# Designing a minibinder for a Salinibacter ruber DUF2513 protein

The target is the DUF2513 domain-containing protein from Salinibacter ruber.

Target sequence: MERDMELVKEILAQLRDGNYHVEEEIDGHSEEKIIYHLKIMEENDLVDVNLSEVINTRTGKEKEWMVGAVGGLTWKGHEFLDAAEHSSAWQQAKDFVREQGSNVPFAVLQKMMMAYIKQEAGLS

Starting binder sequence: QNYENVTEEEVRELLERARQLIKKVKDKEKKYEFFTRLLALKRSFNFNILPDAEVYKELEELIKAAKQ

Predicted structure:
Amino acid sequence: MERDMELVKEILAQLRDGNYHVEEEIDGHSEEKIIYHLKIMEENDLVDVNLSEVINTRTGKEKEWMVGAVGGLTWKGHEFLDAAEHSSAWQQAKDFVREQGSNVPFAVLQKMMMAYIKQEAGLS
Amino acid sequence: QNYENVTEEEVRELLERARQLIKKVKDKEKKYEFFTRLLALKRSFNFNILPDAEVYKELEELIKAAKQ
Repeated sequence: MERDMELVKEILAQLRDGNYHVEEEIDGHSEEKIIYHLKIMEENDLVDVNLSEVINTRTGKEKEWMVGAVGGLTWKGHEFLDAAEHSSAWQQAKDFVREQGSNVPFAVLQKMMMAYIKQEAGLS
Repeated sequence: QNYENVTEEEVRELLERARQLIKKVKDKEKKYEFFTRLLALKRSFNFNILPDAEVYKELEELIKAAKQ
């Protein structure tokens, strides 16, 4: 499944706003896609969620991820979202992902955005 | 209250209707509670824990509660 950076940003915003059932809040994306994004974001320490792998007996025997408890954003998640809300920095991060592919680590994107923000502010 | 012949598609349609209604609930504590109930019913449906007709009935109760 391909990483969708706008969905990443929307998930972060929902959690910041206290909307912890993000898979129910967000339109335009399948529940499977949203849960996949929660999984990769948790693996990168952006969100605090518990995920369990289960077998969906109605749709077949394929393994699926299920959301358990949601703790919200980590400190890294808050910092990532704060940077992503700077529109020019966010656009640069999205352009970089488009050019390099979906394998760009979240940490690299955050560093890029922060460097851009510091340069704009004259703090570099 | 005739739940004979409730189909999977009817359950999925009602799940989506419940989701859209609950999204509009302004009280965040109630919205969280309603979504928790919705998720439990979705899991009961997806894992064949409850008959489809029973899930449908419980979804109607949830929708009624969310409308106040």

All structures and binding outcomes here are computer predictions, not measurements.

## 1. Positions 42 and 43

Problem: Would a binder with proline in place of Lys42 and glutamine in place of Arg43 beat the starting design, our first reference?

Solution: Probably not; it is predicted to fall far short. In the reference, Lys42 forms salt bridges with target Glu24 and Glu31, while Arg43 rests on target Met66 and hydrogen-bonds to the Val67 backbone. The variant cannot be placed reliably. Proline may disrupt the binder's second helix as well as removing a charge, but the two mutations cannot be judged separately.

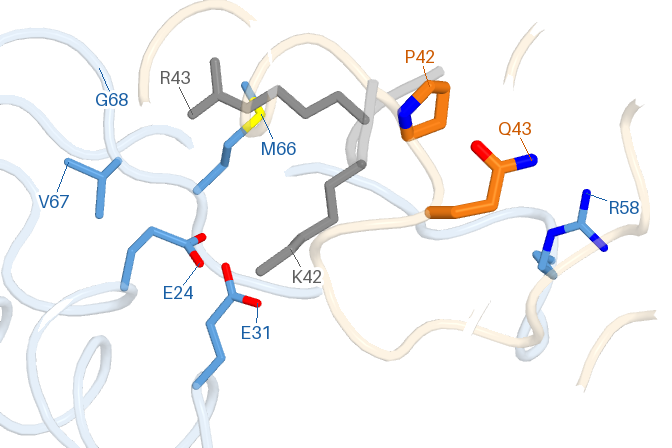
Proline 42 and glutamine 43 (orange), overlaid on the earlier pose with the old side chains (gray), near target Glu24, Glu31, Met66 and Val67 (blue). Each close-up shows one of several predicted models, with close polar atoms joined by dashes; some don't hold up in repeat predictions, and the text doesn't count them.

## 2. Position 39

Problem: Does arginine in place of Leu39 make this a weaker binder?

Solution: No, the prediction is a stronger one, and it becomes the reference. From the second helix, leucine only grazes target His21, Glu23 and Glu24. Arginine forms a salt bridge with Glu23, hydrogen-bonds to the target's Tyr20 backbone and lies against its His21 and Val67. Reach and positive charge seem to suit this acidic patch, outweighing hydrogen bonds lost at binder Arg43 and Asn46.

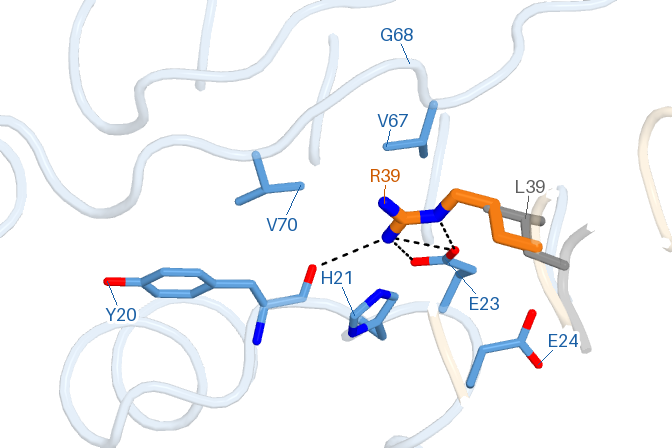
Arginine in place of Leu39, with target Tyr20, His21, Glu23 and Val67.

## 3. Position 38

Problem: Where does serine in place of Leu38 stand against the reference?

Solution: Far behind in predicted binding. Leucine hardly meets target Glu24, whereas serine hydrogen-bonds to it, so the contacts explain little. Perhaps leucine's nonpolar bulk supports the second helix and the binder's fold.

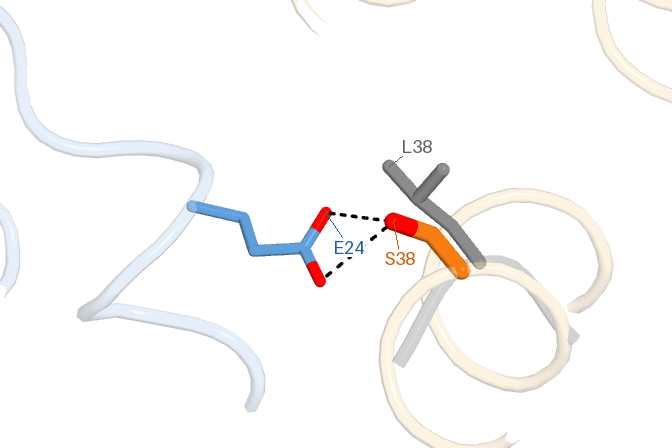
Serine in place of Leu38, beside target Glu24.

## 4. Position 48

Problem: Is glutamate in place of Asn48 expected to enhance affinity, reduce it or be neutral?

Solution: It is predicted to be about neutral, so asparagine stays. This loop residue hydrogen-bonds to target Thr57 and Arg58. Glutamate keeps the Thr57 bond and still lies against Arg58, but forms no salt bridge with it, which may be why the charge adds nothing.

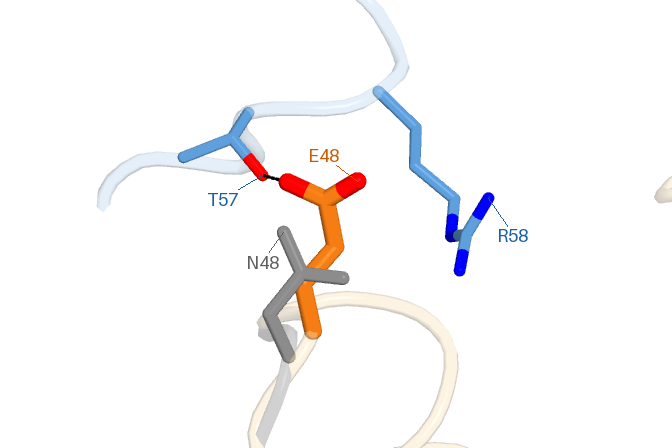
Glutamate in place of Asn48, with target Thr57 and Arg58.

## 5. Position 38

Problem: Does asparagine in place of Leu38 reduce affinity for the target?

Solution: Yes, predicted affinity drops sharply, and no dependable bound arrangement emerges. Two polar residues have now fared badly here. Given how lightly leucine touches target Glu24, a structural role is the likelier explanation.

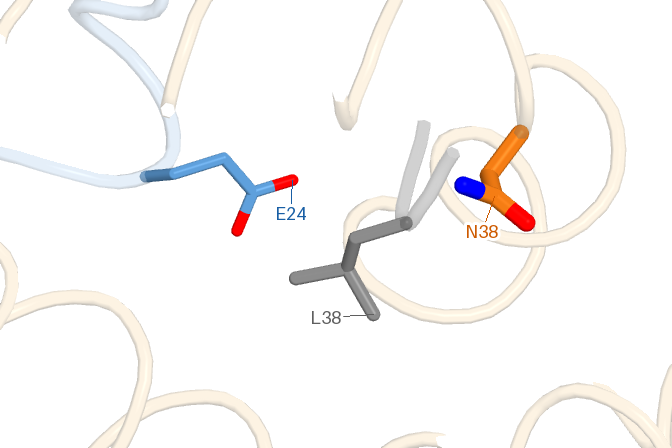
Asparagine in place of Leu38, overlaid on the earlier pose beside target Glu24.

## 6. Positions 35 and 36

Problem: If built, would a variant with histidine in place of Phe35 and leucine in place of Thr36 outdo the reference?

Solution: Probably not; its computed binding is far weaker. Phe35 lies across target His21, Glu24 and Glu25, and histidine keeps the first two contacts while hydrogen-bonding to Glu25. Leucine gives up Thr36's hydrogen bonds to His21, and binder Tyr32 and Arg39 lose hold of target Tyr20. This patch appears to loosen, though either mutation could be responsible.

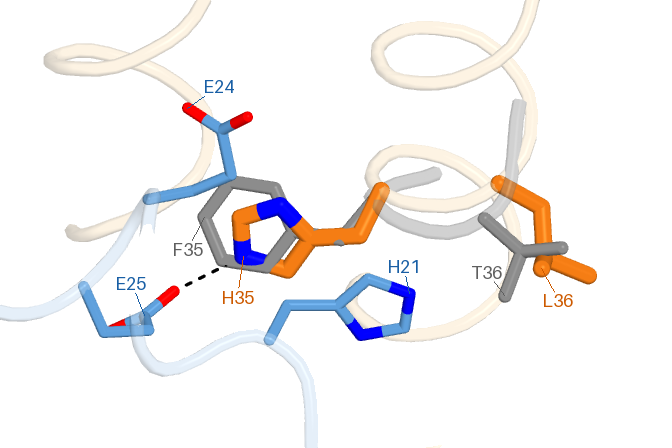
Histidine in place of Phe35 and leucine in place of Thr36, with target His21, Glu24 and Glu25.

## 7. Position 31

Problem: Does aspartate in place of Lys31 weaken binding?

Solution: Yes, greatly, according to the prediction. Lys31, on the second helix, forms a salt bridge with target Glu25. Aspartate puts a negative charge beside that glutamate, presumably turning attraction into repulsion.

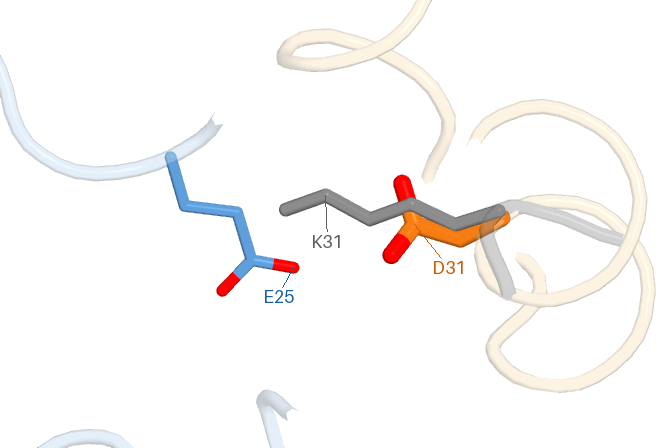
Aspartate in place of Lys31, beside target Glu25.

## 8. Position 39

Problem: How does glutamate in place of Arg39 compare with the reference?

Solution: It is predicted to rank behind. Glutamate hydrogen-bonds to target His21, but loses arginine's links to target Glu23, Tyr20 and Val67 and sits close to the like charges of Glu23 and Glu24. Hydrogen bonds gained elsewhere apparently cannot offset the mismatch.

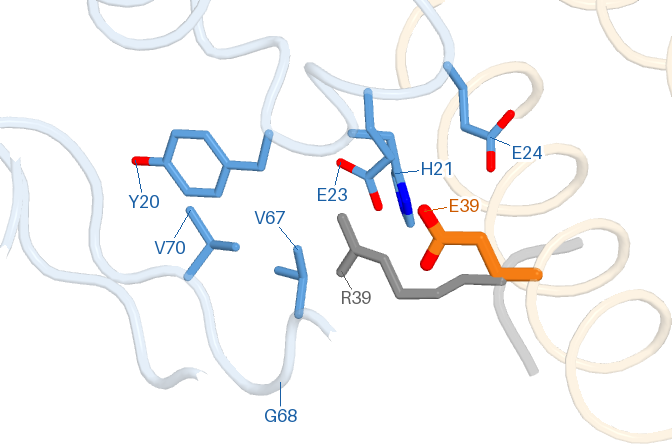
Glutamate in place of Arg39, with target Tyr20, His21, Glu23 and Glu24.

## 9. Positions 20 and 39

Problem: Taken together, are threonine in place of Gln20 and glutamate in place of Arg39 affinity-enhancing, affinity-reducing or neutral?

Solution: Affinity-reducing, in the prediction. Gln20, on the first helix, only brushes target Asp27, and threonine makes no lasting contact. Glutamate again faces target Glu23 and Glu24. Since it is unfavorable alone in step 8, it probably accounts for this decline too.

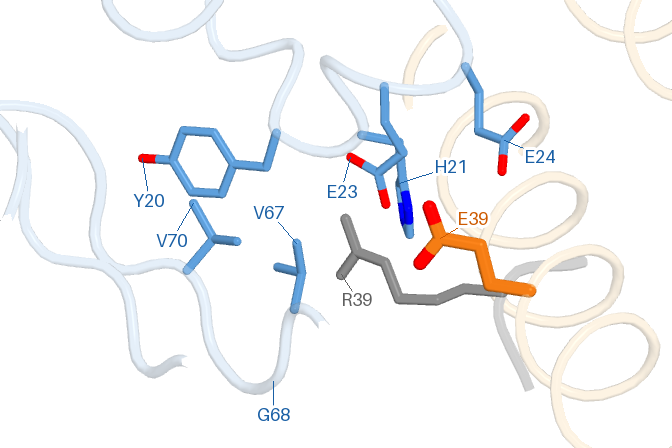
Glutamate in place of Arg39 in the double variant, with target His21, Glu23 and Glu24.

## 10. Position 20

Problem: Does methionine in place of Gln20 lower affinity?

Solution: No, predicted affinity stays about as it is, and the reference is unchanged. Glutamine's faint contact with target Asp27 disappears and methionine finds no partner, suggesting that this contact matters little.

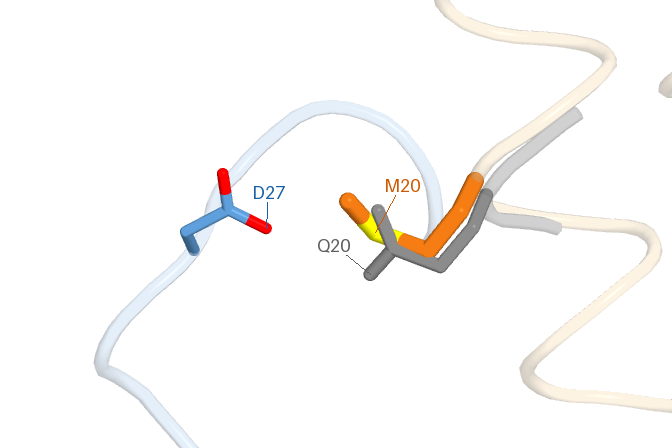
Methionine in place of Gln20, with target Asp27.

## 11. Positions 23 and 52

Problem: Would glutamine in place of Lys23, together with glutamate in place of Asp52, beat the reference?

Solution: Probably not; the modelled binding is much poorer. On the first helix, glutamine hydrogen-bonds to the backbone of target Glu24 and Glu25 but lacks lysine's salt bridge to Asp27. Binder Lys31 also loses its bridge to Glu25. On the third helix, glutamate preserves Asp52's bridge to target Arg58. The lost charge pairs are a plausible cause, although neither mutation is tested alone.

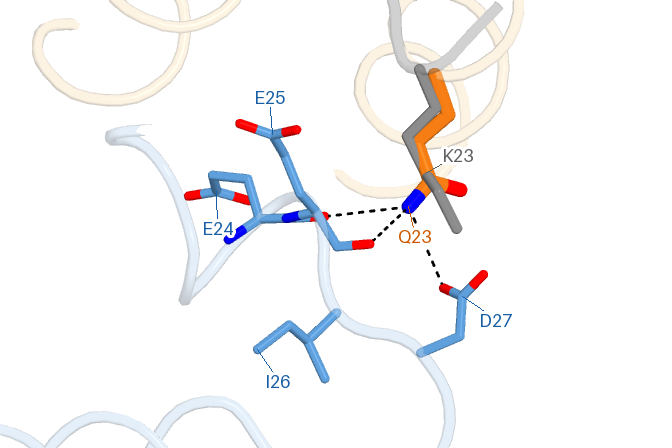
Glutamine in place of Lys23, with target Glu24, Glu25 and Asp27.

## 12. Position 43

Problem: Does tyrosine in place of Arg43 give a weaker binder?

Solution: No, it is predicted to give a stronger one, and this variant, which keeps Arg39, becomes the reference. Arg43 rests on target Met66 with no salt bridge. Tyrosine keeps that contact and restores the hydrogen bond to the target's Val67 backbone lost in step 2. An aromatic ring with a polar tip plausibly suits this strand, where a nonpolar side chain adjoins accessible backbone.

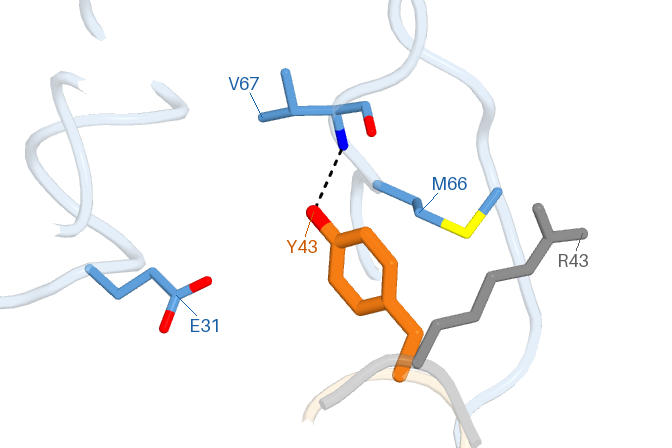
Tyrosine in place of Arg43, with target Met66 and Val67.

## 13. Position 20

Problem: Where does histidine in place of Gln20 stand relative to the reference?

Solution: Roughly level in predicted binding, so glutamine remains. Like threonine and methionine, histidine loses the slight touch on target Asp27 and makes no persistent contact. The position seems peripheral.

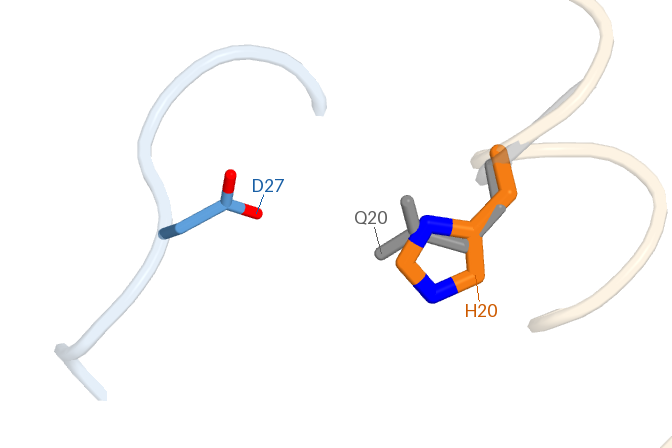
Histidine in place of Gln20, with target Asp27.

## 14. Position 36

Problem: Should serine in place of Thr36 be classed as affinity-enhancing, affinity-reducing or neutral?

Solution: About neutral by computation, so threonine stays. Both offer a hydroxyl and hydrogen-bond to target His21, which suggests that threonine's methyl group is dispensable. Extra hydrogen bonds, from the serine's backbone to His21 and from binder Arg39 to target Gly68, bring no clear gain.

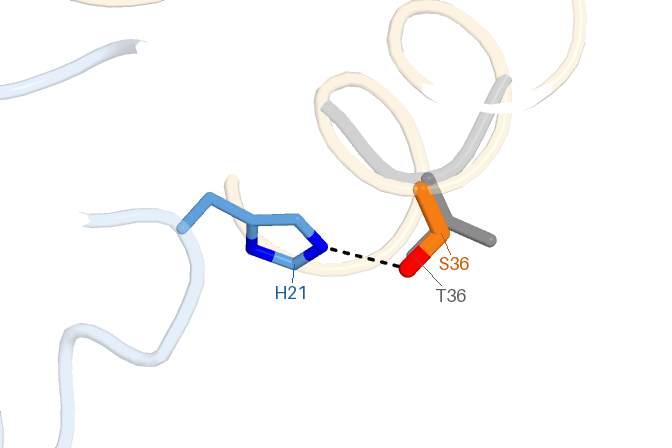
Serine in place of Thr36, beside target His21.

## 15. Position 48

Problem: Does tyrosine in place of Asn48 reduce affinity?

Solution: Yes, the predicted reduction is large. Tyrosine leans on target Arg58 but loses the hydrogen bonds to it and to Thr57, and binder Tyr43 lets go of the target's Val67 backbone. Asparagine and glutamate both bond to Thr57, so that bond may be what this loop position needs, or the ring may simply be too bulky.

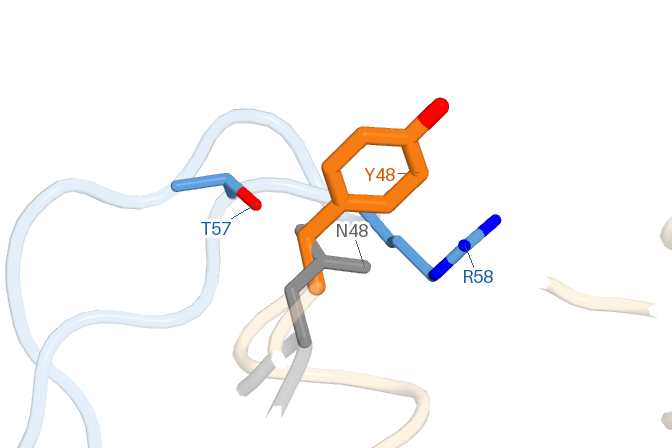
Tyrosine in place of Asn48, with target Thr57 and Arg58.

## 16. Position 47

Problem: Would a variant with lysine in place of Phe47 bind better than the reference?

Solution: Probably not; it is expected to trail badly. At the end of the second helix, Phe47 covers target Val54, Ile55, Asn56 and Met66, while its backbone bonds to Thr57. Lysine keeps that bond and adds one to the Ile55 backbone, but packs only against Val54. Binder Tyr43's hydrogen bond is lost too. A flexible, charged chain seems a poor substitute for a ring on this largely nonpolar surface.

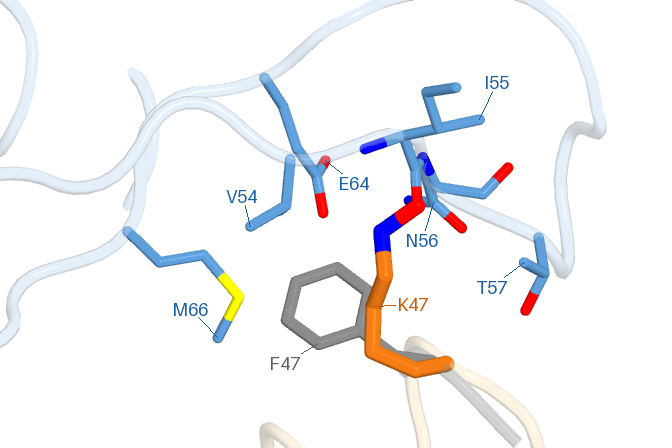
Lysine in place of Phe47, with target Val54, Ile55, Asn56, Thr57 and Met66.

## 17. Positions 11 and 47

Problem: Do isoleucine in place of Val11 and tyrosine in place of Phe47 weaken the binder?

Solution: No, together they are predicted to strengthen it, and both are kept. Neither residue at position 11, in the first helix, makes sustained contact with the target. Tyrosine loses the contact with target Ile55, retains those with Val54, Asn56, Thr57 and Met66, and adds a hydrogen bond to Glu64. That bond is a possible explanation, but isoleucine could also help within the binder, and no step separates them.

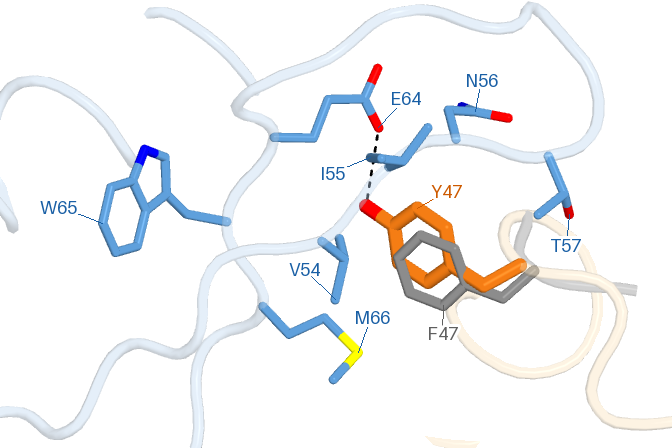
Tyrosine in place of Phe47, with target Val54, Asn56, Thr57, Glu64 and Met66.

## The resulting design

The best design overall carries Ile11, Arg39, Tyr43 and Tyr47. It is predicted to bind far better than the starting design, with a confidently modelled interface.

Final binder sequence: QNYENVTEEEIRELLERARQLIKKVKDKEKKYEFFTRLRALKYSFNYNILPDAEVYKELEELIKAAKQ

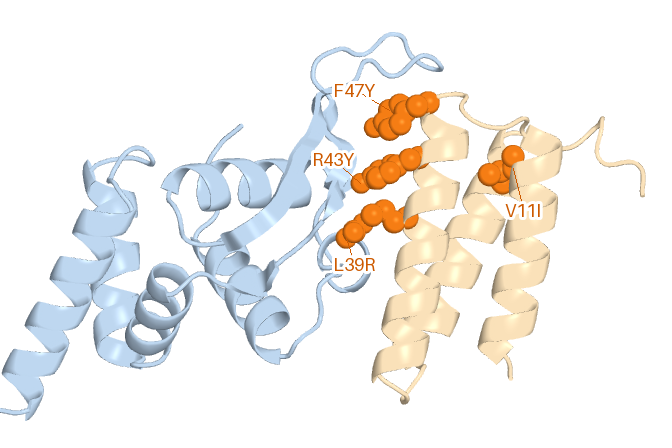
The final complex, with the target pale blue, the binder pale orange and the side chains that differ from the start as orange spheres.

## What this target wants from a binder

The predictions favor positive charge facing the target's acidic stretch. Binder Arg39 pairs with target Glu23, Lys31 with Glu25, Lys42 with Glu24 and Glu31, and Arg19 and Lys23 with Asp27. The evidence is most direct at 31 and 39, where acidic residues should be avoided. Target Arg58 takes the opposite charge, from binder Glu8 and Asp52.

Along the target's strands, the predictions favor aromatic rings with polar tips: binder Tyr43 against target Met66 and Val67, and Tyr47, tested only alongside Ile11, against target Val54, Met66 and Glu64. Around target His21, the best design keeps its own Tyr32 and Phe35, plus a small hydroxyl-bearing residue at 36. Binder position 48 does best with asparagine or glutamate bonding to target Thr57, while position 20 appears tolerant.

The predictions disfavor lysine at 47, tyrosine at 48, small polar replacements for Leu38 and, less certainly, proline within the second helix. An added hydrogen bond is not enough when it comes at the cost of nonpolar bulk or a matching charge.